# Fitting an antibody to an acidic, partly nonpolar site on an Hpt domain

Carboxylates are costly to take out of water, nonpolar side chains favor burial, and glycines offer a partner only backbone. The site considered here, on an Hpt domain-containing protein from Desulfosediminicola, presents all three to an antibody Fv. All structures and binding outcomes below are computational estimates, and none has been measured.

Target sequence: MSTVTVFVDIDLKELIPLFLNGRREDIAALKKALSEENYEELKNLGHSLKGVGGGYGFHFISDIGDKIEKSAKNTDAAHIQSLIDEIETSLDNLEIIYED

Starting Fv: VH: DVQLQESGPSLVKPSQTLSLTCSVTGDSITRKEWSWIRKFPGNRLEYMGYVYNPDNIYYNPSLKSRISITRDTSKNQYYLDLNSVTTEDTATYYCANRFPRYWGQGTLVTVSA VL: DIVLTQSPATLSVTPGNSVSLSCRASQSISLFLHWYQQKSHESPRLLIKAASTLLSGIPSRFSGSGSGTDFTLSINSVETEDFGMYFCQQLKSDPFTFGGGTKLEIK

Backbone model:
Amino acid sequence: MSTVTVFVDIDLKELIPLFLNGRREDIAALKKALSEENYEELKNLGHSLKGVGGGYGFHFISDIGDKIEKSAKNTDAAHIQSLIDEIETSLDNLEIIYED
Amino acid sequence: DVQLQESGPSLVKPSQTLSLTCSVTGDSITRKEWSWIRKFPGNRLEYMGYVYNPDNIYYNPSLKSRISITRDTSKNQYYLDLNSVTTEDTATYYCANRFPRYWGQGTLVTVSA
Amino acid sequence: DIVLTQSPATLSVTPGNSVSLSCRASQSISLFLHWYQQKSHESPRLLIKAASTLLSGIPSRFSGSGSGTDFTLSINSVETEDFGMYFCQQLKSDPFTFGGGTKLEIK
């Protein structure tokens, strides 16, 4: 089990619980879209994750979002499943360090 | 303490490229996302975009392909290039961190023939 | 883009009186809102983060409230150094748009 360490601007601290809850909703949407073989939706969700993660210092979310978007274009369900697992596990093992 | 300072021309002709530099002291630019924000005459603020690293850059869609934000980690600087300017690009340009708390002093750039 | 509408555009007040400034979002932004002050010839200064959290060093006469779409910045007993522009900014989604501002001026 590996810890994912994220450095976050301290001015965002009060927003982080809300931000993380939004990412859990995104994971649920990804799981649903994959179960329905809805690759267009998977592509859109990946693109959205790619755009939102970096804004709050969660660059690993942006990286995984990019990979999901690309894998959806190739209809690679197994890879998409592993990426969903990776983001969910990473959020479960998150350590946040706030920086001024 | 983080400090930012804009530098560059105060006058640019229409159709040219507006190029600005932000010099950052008190922290490494690799530790934060760095943005450009401009204030038009009439006090409207526009978030132009940010850079974290070459793979993590955001540009406001209103600026589309006219904008480029880059960085040089060896100089601890980041840059704005805005292509094909018109008089509507006349504004005070600020460098700032992503959210932002830290702002440069701002530099007025006038676009005029 | 999420549009932030600030009202009034200009607010005239005698020092010592209290004021409230409004920021309304075109869609829910939860608590993802900052307030800034910009005095003449200065850079913007962050006053309040996350709708209601006052930054260290900002006078306690400033406070923020609201969530979702309706937000308020309040200044109790306005002082002469408070005159200037006030902006809200949403941090829900890129681009992190600003409101059009409220000018606080002496009556």
């Amino acid at each position: 089990m590996s810890t994912v360490t994220v450095f976050v601007d301290i001015d965002l601290k009060e927003l982080i619980p809300l931000f993380l809850n939004g990412r859990r909703e995104d994971i649920a949407a990804l799981k649903k879209a994959l179960s329905e073989e809805n690759y267009e939706e998977l592509k859109n969700l990946g693109h959205s994750l790619k755009g939102v993660g970096g804004g709050y210092g969660f660059h690993f979310i942006s990286d995984i979002g990019d990979k999901i978007e690309k894998s959806a274009k190739n209809t690679d369900a197994a890879h998409i499943q592993s990426l969903i697992d990776e983001i969910e596990t990473s959020l479960d093992n998150l350590e946040i360090i706030y920086e001024d | 303490d983080v400090q930012l300072q804009e530098s560059g021309p105060s006058l640019v002709k229409p159709s040219q490229t507006l190029s600005l530099t932000c010099s950052v002291t008190g922290d490494s630019i690799t530790r934060k996302e760095w943005s450009w924000i401009r204030k038009f005459p009439g006090n409207r603020l526009e978030y132009m975009g940010y850079v974290y690293n070459p793979d993590n850059i955001y540009y406001n869609p209103s600026l589309k392909s006219r904008i480029s934000i880059t960085r040089d980690t060896s100089k601890n600087q980041y840059y704005l290039d805005l292509n094909s300017v018109t008089t509507e690009d006349t504004a005070t340009y600020y460098c700032a961190n992503r959210f932002p708390r830290y702002w440069g002093q701002g530099t007025l750039v006038t676009v005029s023939a | 883009d999420i549009v932030l509408t600030q009202s009034p555009a200009t607010l005239s007040v005698t020092p010592g009186n209290s004021v409230s400034l409004s920021c309304r979002a075109s869609q829910s932004i939860s608590l993802f809102l900052h307030w800034y002050q910009q005095k003449s010839h200065e850079s913007p200064r962050l006053l309040i983060k996350a709708a209601s959290t006052l930054l260290s060093g900002i006078p306690s006469r400033f406070s923020g409230s609201g969530s979702g779409t309706d937000f308020t910045l309040s200044i109790n007993s306005v002082e002469t150094e408070d005159f200037g522009m006030y902006f809200c900014q949403q941090l829900k989604s890129d681009p992190f748009t600003f409101g059009g501002g409220t000018k606080l001026e002496i009556k």

Numbering is sequential along each chain, with no antibody scheme applied. Binder residues are always marked heavy or light, and all others belong to the target. Each mutant is made from, and compared with, the best design so far, called the working design.

## Heavy R101Y

Heavy Arg101, in CDR-H3, lies against the target's Asp11 and forms a salt bridge with it. With tyrosine here, predicted binding is reduced. The tyrosine contacts Asp9 and Asp11 and hydrogen-bonds to Asp9, but this probably cannot replace the charge pair. Hydrogen bonds from heavy Asn97 to Asp9 and heavy Tyr102 to Asp100 also disappear.

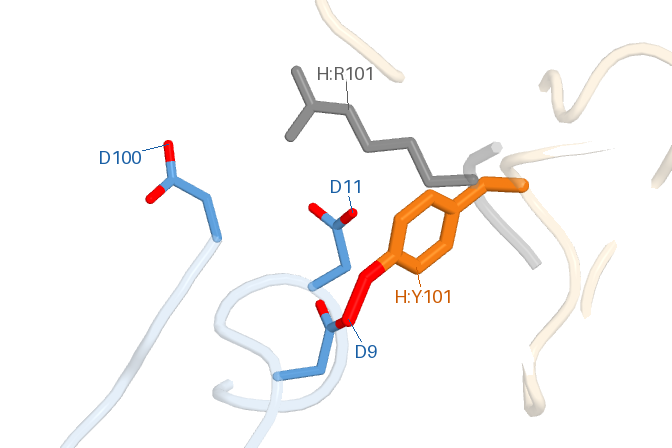
Heavy R101Y, with the old side chain in gray, the new one in orange, and target Asp9, Asp11 and Asp100 in blue. These views use one predicted model apiece and draw its polar contacts as dashes; the text goes by what most predictions agree on, which may be fewer bonds.

## Heavy E33D

In CDR-H1, heavy Glu33 rests against His59 and hydrogen-bonds to it. Shortening it to aspartate leaves predicted binding about the same, so glutamate stays. The packing is lost while the hydrogen bond survives, suggesting that either length serves.

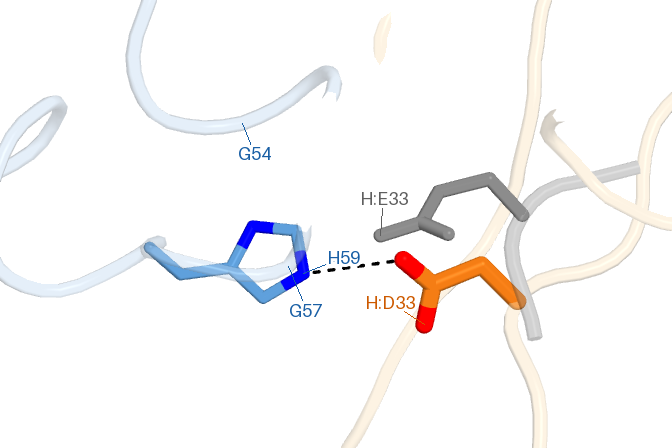
Heavy E33D beside target Gly54, Gly57 and His59.

## Heavy R31V

Valine replaces heavy Arg31, a CDR-H1 residue that only grazes Glu99. Predicted binding is essentially unchanged, and arginine is retained. Valine makes equally little contact, so this position seems to contribute little in this pose.

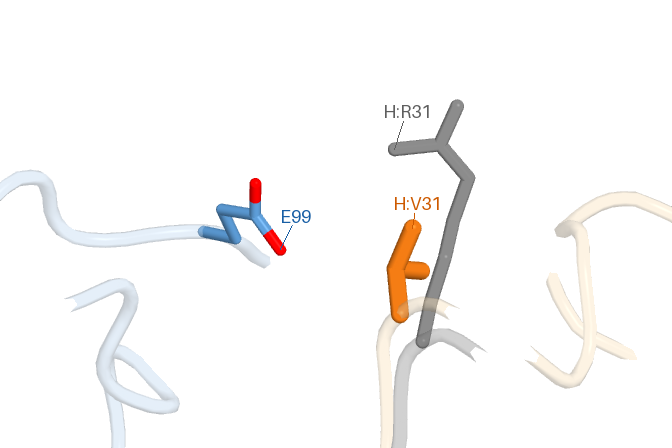
Heavy R31V near target Glu99.

## Light F32W

Light Phe32, in CDR-L1, sits on the nonpolar patch formed by Leu15, Leu18 and Tyr56. Enlarging it to tryptophan is predicted to weaken binding. The complex cannot be modelled reliably, so crowding by the larger ring is only a possible explanation.

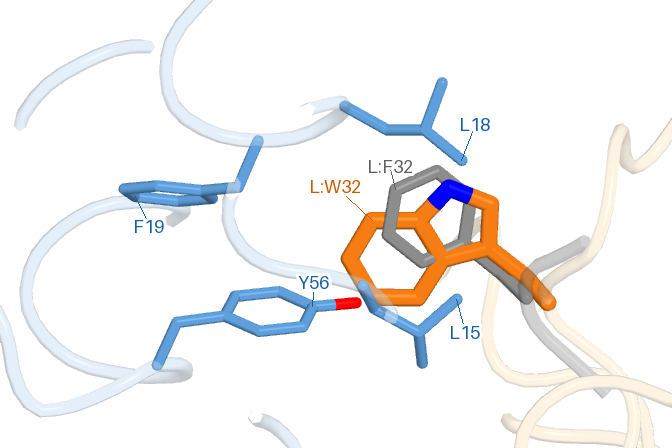
Light F32W with target Leu15, Leu18, Phe19 and Tyr56.

## Heavy R101E

This substitution reverses the charge of heavy Arg101, the salt-bridge partner of Asp11. Predicted binding is greatly reduced. No trustworthy pose emerges, but a carboxylate here would plausibly both lose the bridge and repel the target's nearby acids.

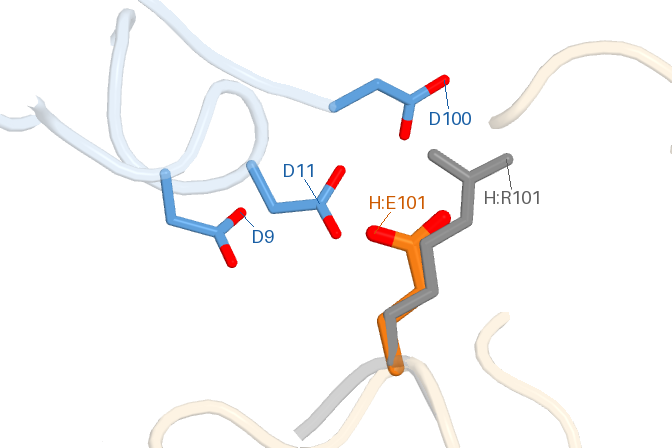
Heavy R101E laid onto the earlier design's pose, with target Asp9, Asp11 and Asp100.

## Light F32I

Isoleucine replaces the ring of light Phe32, which touches Leu15, Leu18 and Tyr56. The mutant is predicted to bind more weakly. Isoleucine keeps the leucine contacts but misses Tyr56, and heavy-chain hydrogen bonds rearrange. Together with the tryptophan result, this suggests that the patch suits phenylalanine's size and shape.

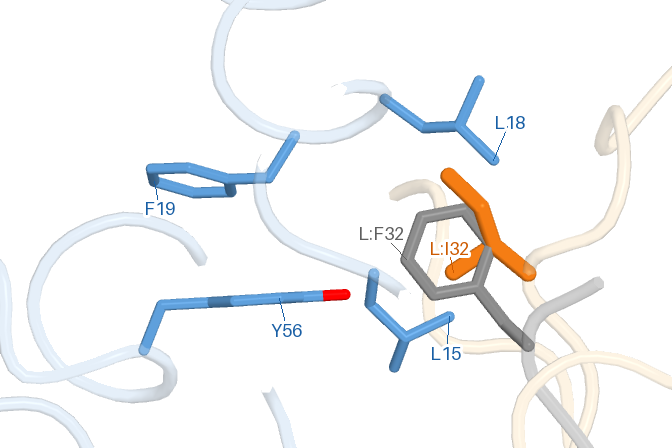
Light F32I with target Leu15, Leu18, Phe19 and Tyr56.

## Heavy F99P

Heavy Phe99, in CDR-H3, contacts Asp9, Leu12 and Gly55. With proline in its place, predicted binding is improved, and this mutant becomes the working design. Proline touches only Leu12, and heavy Tyr102 loses its hydrogen bond to Asp100, so the contacts do not explain the gain. Proline restricts backbone rotation and may favor a suitable loop shape.

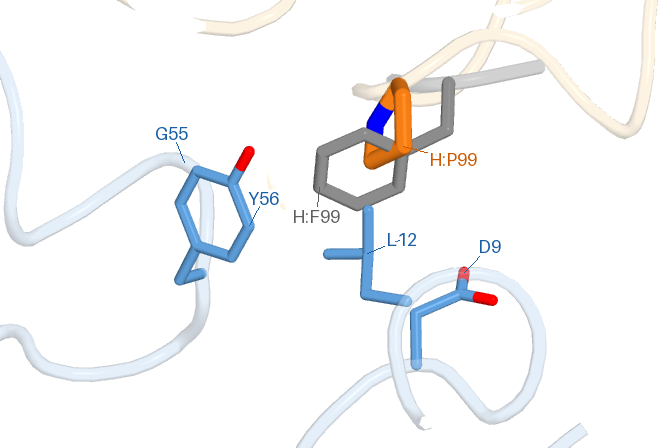
Heavy F99P among target Asp9, Leu12, Gly55 and Tyr56.

## Light A50F

The methyl group of light Ala50, in CDR-L2, meets Leu15. Substituting phenylalanine is predicted to weaken binding sharply. There is no dependable model of the new contacts, but the space against this target helix may be too tight for a ring.

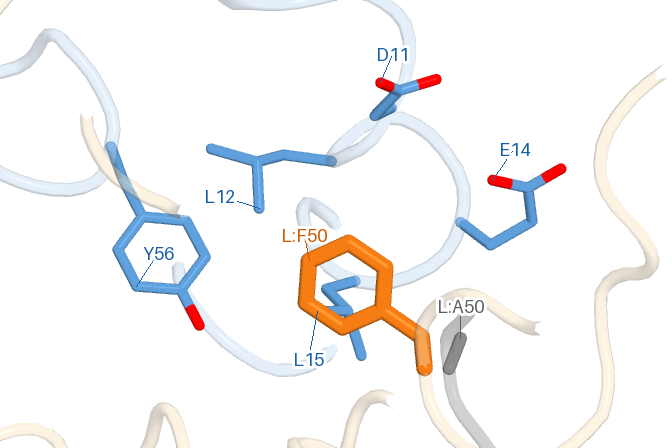
Light A50F laid onto the earlier design's pose, with target Asp11, Leu12, Glu14, Leu15 and Tyr56.

## Light S30T

Light Ser30, in CDR-L1, brushes Leu18 and here becomes threonine. Predicted binding hardly moves, and serine stays. Threonine remains at the fringe of Leu18, where its extra methyl probably buries little surface.

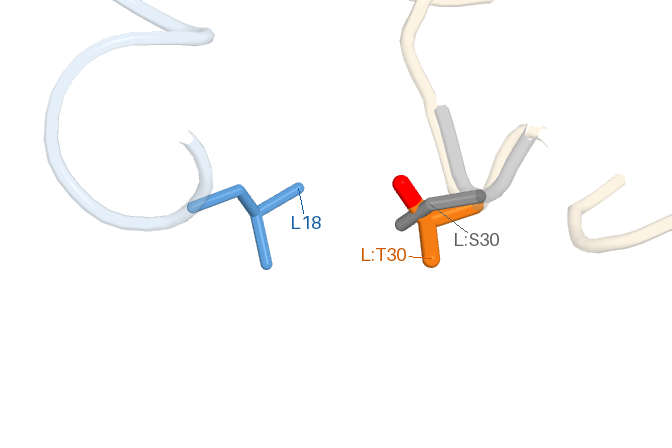
Light S30T near target Leu18.

## Heavy R98N

Asparagine replaces heavy Arg98, which makes only glancing contact from CDR-H3 with Gly51, Gly54 and Gly55. The substitution is predicted to strengthen binding and joins heavy F99P in the working design. Asparagine itself scarcely reaches Asp9 and Gly55. However, heavy Glu33 now meets Gly55, while heavy Tyr50 settles against Gly54 and hydrogen-bonds to its backbone. Removing the long arginine may let these residues approach the glycine loop.

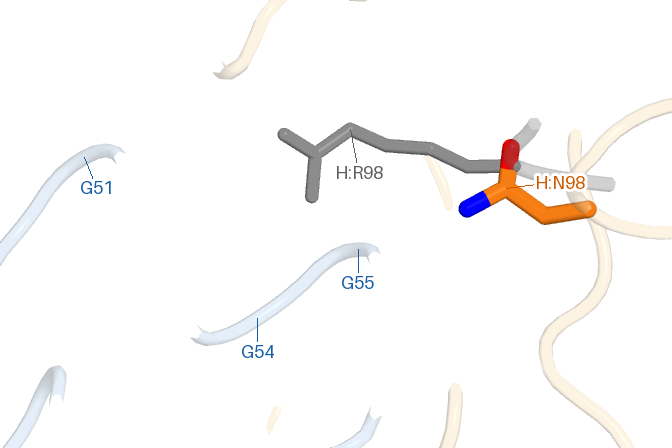
Heavy R98N beside target Gly51, Gly54 and Gly55.

## Light K49F

Light Lys49 is a framework residue that, in the working design, forms salt bridges with Asp11 and Glu14. Changing it to phenylalanine greatly reduces predicted binding. The ring contacts Leu12 instead, and heavy Lys32 and heavy Tyr50 lose hydrogen bonds to target backbone. The new nonpolar contact is apparently a poor exchange for pairing with the acids.

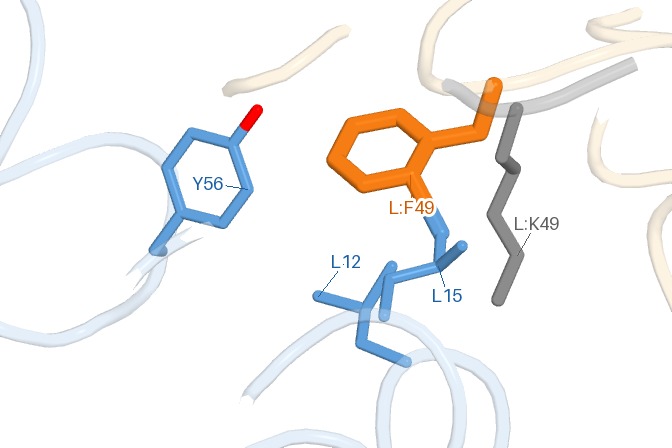
Light K49F, with the old binder laid onto the new pose, near target Leu12, Leu15 and Tyr56.

## Heavy R101N

Heavy Arg101, still paired with Asp11, now becomes the short, neutral asparagine. Predicted binding falls steeply. Asparagine only skims Asp9, the pose shifts, and heavy Lys32 loses its hydrogen bond to the Asp100 backbone. Tyrosine, glutamate and asparagine all lack the positive charge, which is the likeliest common cause of their losses.

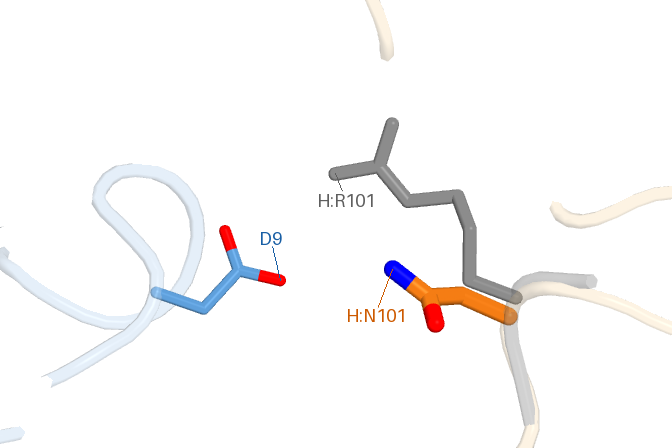
Heavy R101N, with the old binder laid onto the new pose, near target Asp9.

## Light F96W

In CDR-L3, light Phe96 lies over Gly55 and Tyr56. Tryptophan here improves predicted binding and is carried forward. It touches the same residues, while heavy Glu33 and heavy Tyr50 gain hydrogen bonds to the Gly55 backbone, the latter giving up its bond to Gly54. Light Lys49 loses its bridge to Glu14. The broader ring may cover the loop better and help seat it against the heavy chain.

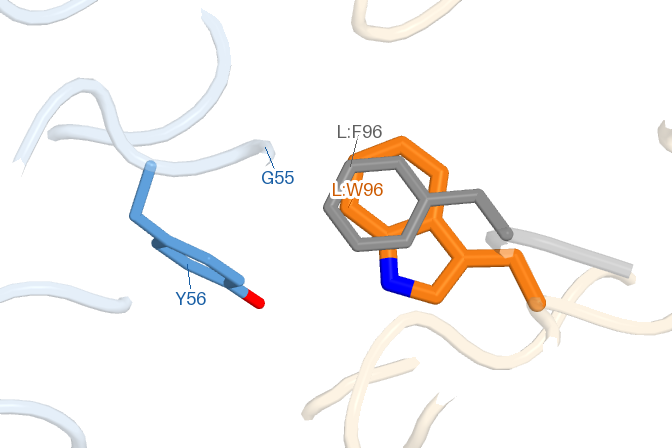
Light F96W with target Gly55 and Tyr56.

## Light T53D

Aspartate replaces light Thr53 of CDR-L2, now in only marginal contact with Glu14. Predicted binding is about unchanged, and threonine is kept. Aspartate lies against Glu14, bringing like charges together. Water may screen the repulsion, or the added contact may offset it.

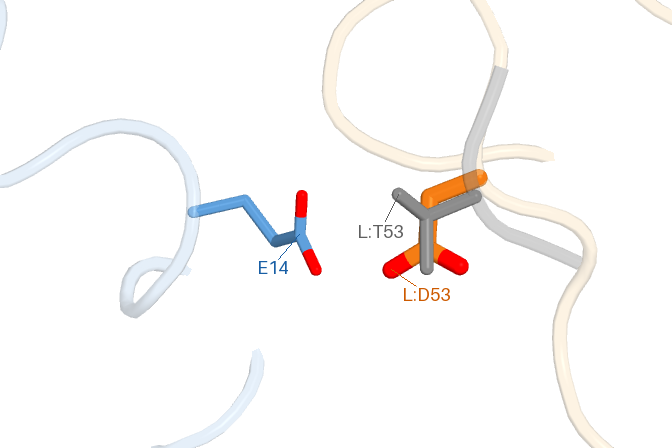
Light T53D beside target Glu14.

## Heavy Y52F

Heavy Tyr52, in CDR-H2, leans on His59, and phenylalanine removes its hydroxyl. No appreciable change in binding is predicted, so tyrosine remains. The ring still meets His59, implying that the hydroxyl adds little.

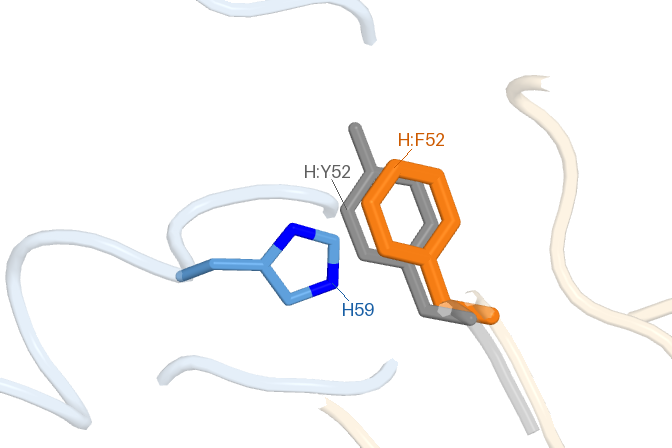
Heavy Y52F beside target His59.

## The design with heavy R98N/F99P and light F96W

The best design overall combines heavy R98N/F99P with light F96W. It is predicted to bind far better than the starting Fv, and its interface is modelled with confidence.

Final Fv: VH: DVQLQESGPSLVKPSQTLSLTCSVTGDSITRKEWSWIRKFPGNRLEYMGYVYNPDNIYYNPSLKSRISITRDTSKNQYYLDLNSVTTEDTATYYCANNPPRYWGQGTLVTVSA VL: DIVLTQSPATLSVTPGNSVSLSCRASQSISLFLHWYQQKSHESPRLLIKAASTLLSGIPSRFSGSGSGTDFTLSINSVETEDFGMYFCQQLKSDPWTFGGGTKLEIK

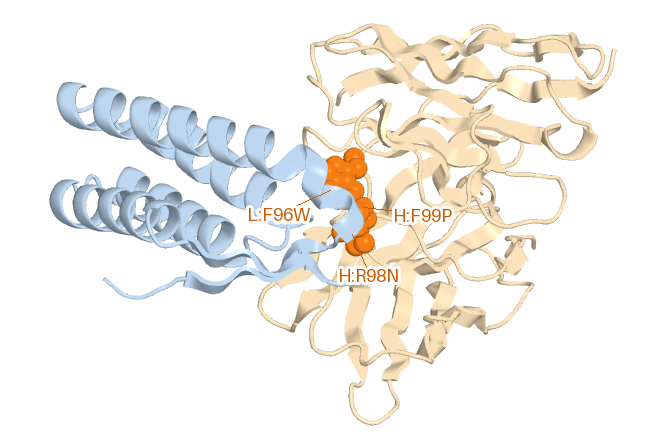
The whole final complex, with the target in pale blue, the binder in pale orange, and the side chains of heavy R98N/F99P and light F96W as orange spheres.

## What this target wants from a binder

The predictions favor long, positive side chains facing Asp11, supplied by heavy Arg101 and light Lys49. On the nonpolar patch they favor matched sizes: light Phe32 across Leu15, Leu18, Phe19 and Tyr56, and the small light Ala50 against Leu15.

At the glycine loop, the models prefer the broad ring of light Trp96, with heavy Glu33 and heavy Tyr50 hydrogen-bonding to target backbone. In CDR-H3 they prefer the compact heavy Asn98 and heavy Pro99, probably for indirect reasons. Beside His59, either acid at heavy 33 and either tyrosine or phenylalanine at heavy 52 appears adequate. Heavy 31, light 30 and light 53 tolerate the substitutions tried.

The changes to avoid, according to the predictions, are removing either positive charge at Asp11, placing a bulky ring at light 50, and exchanging light Phe32 for a larger ring or a smaller aliphatic side chain.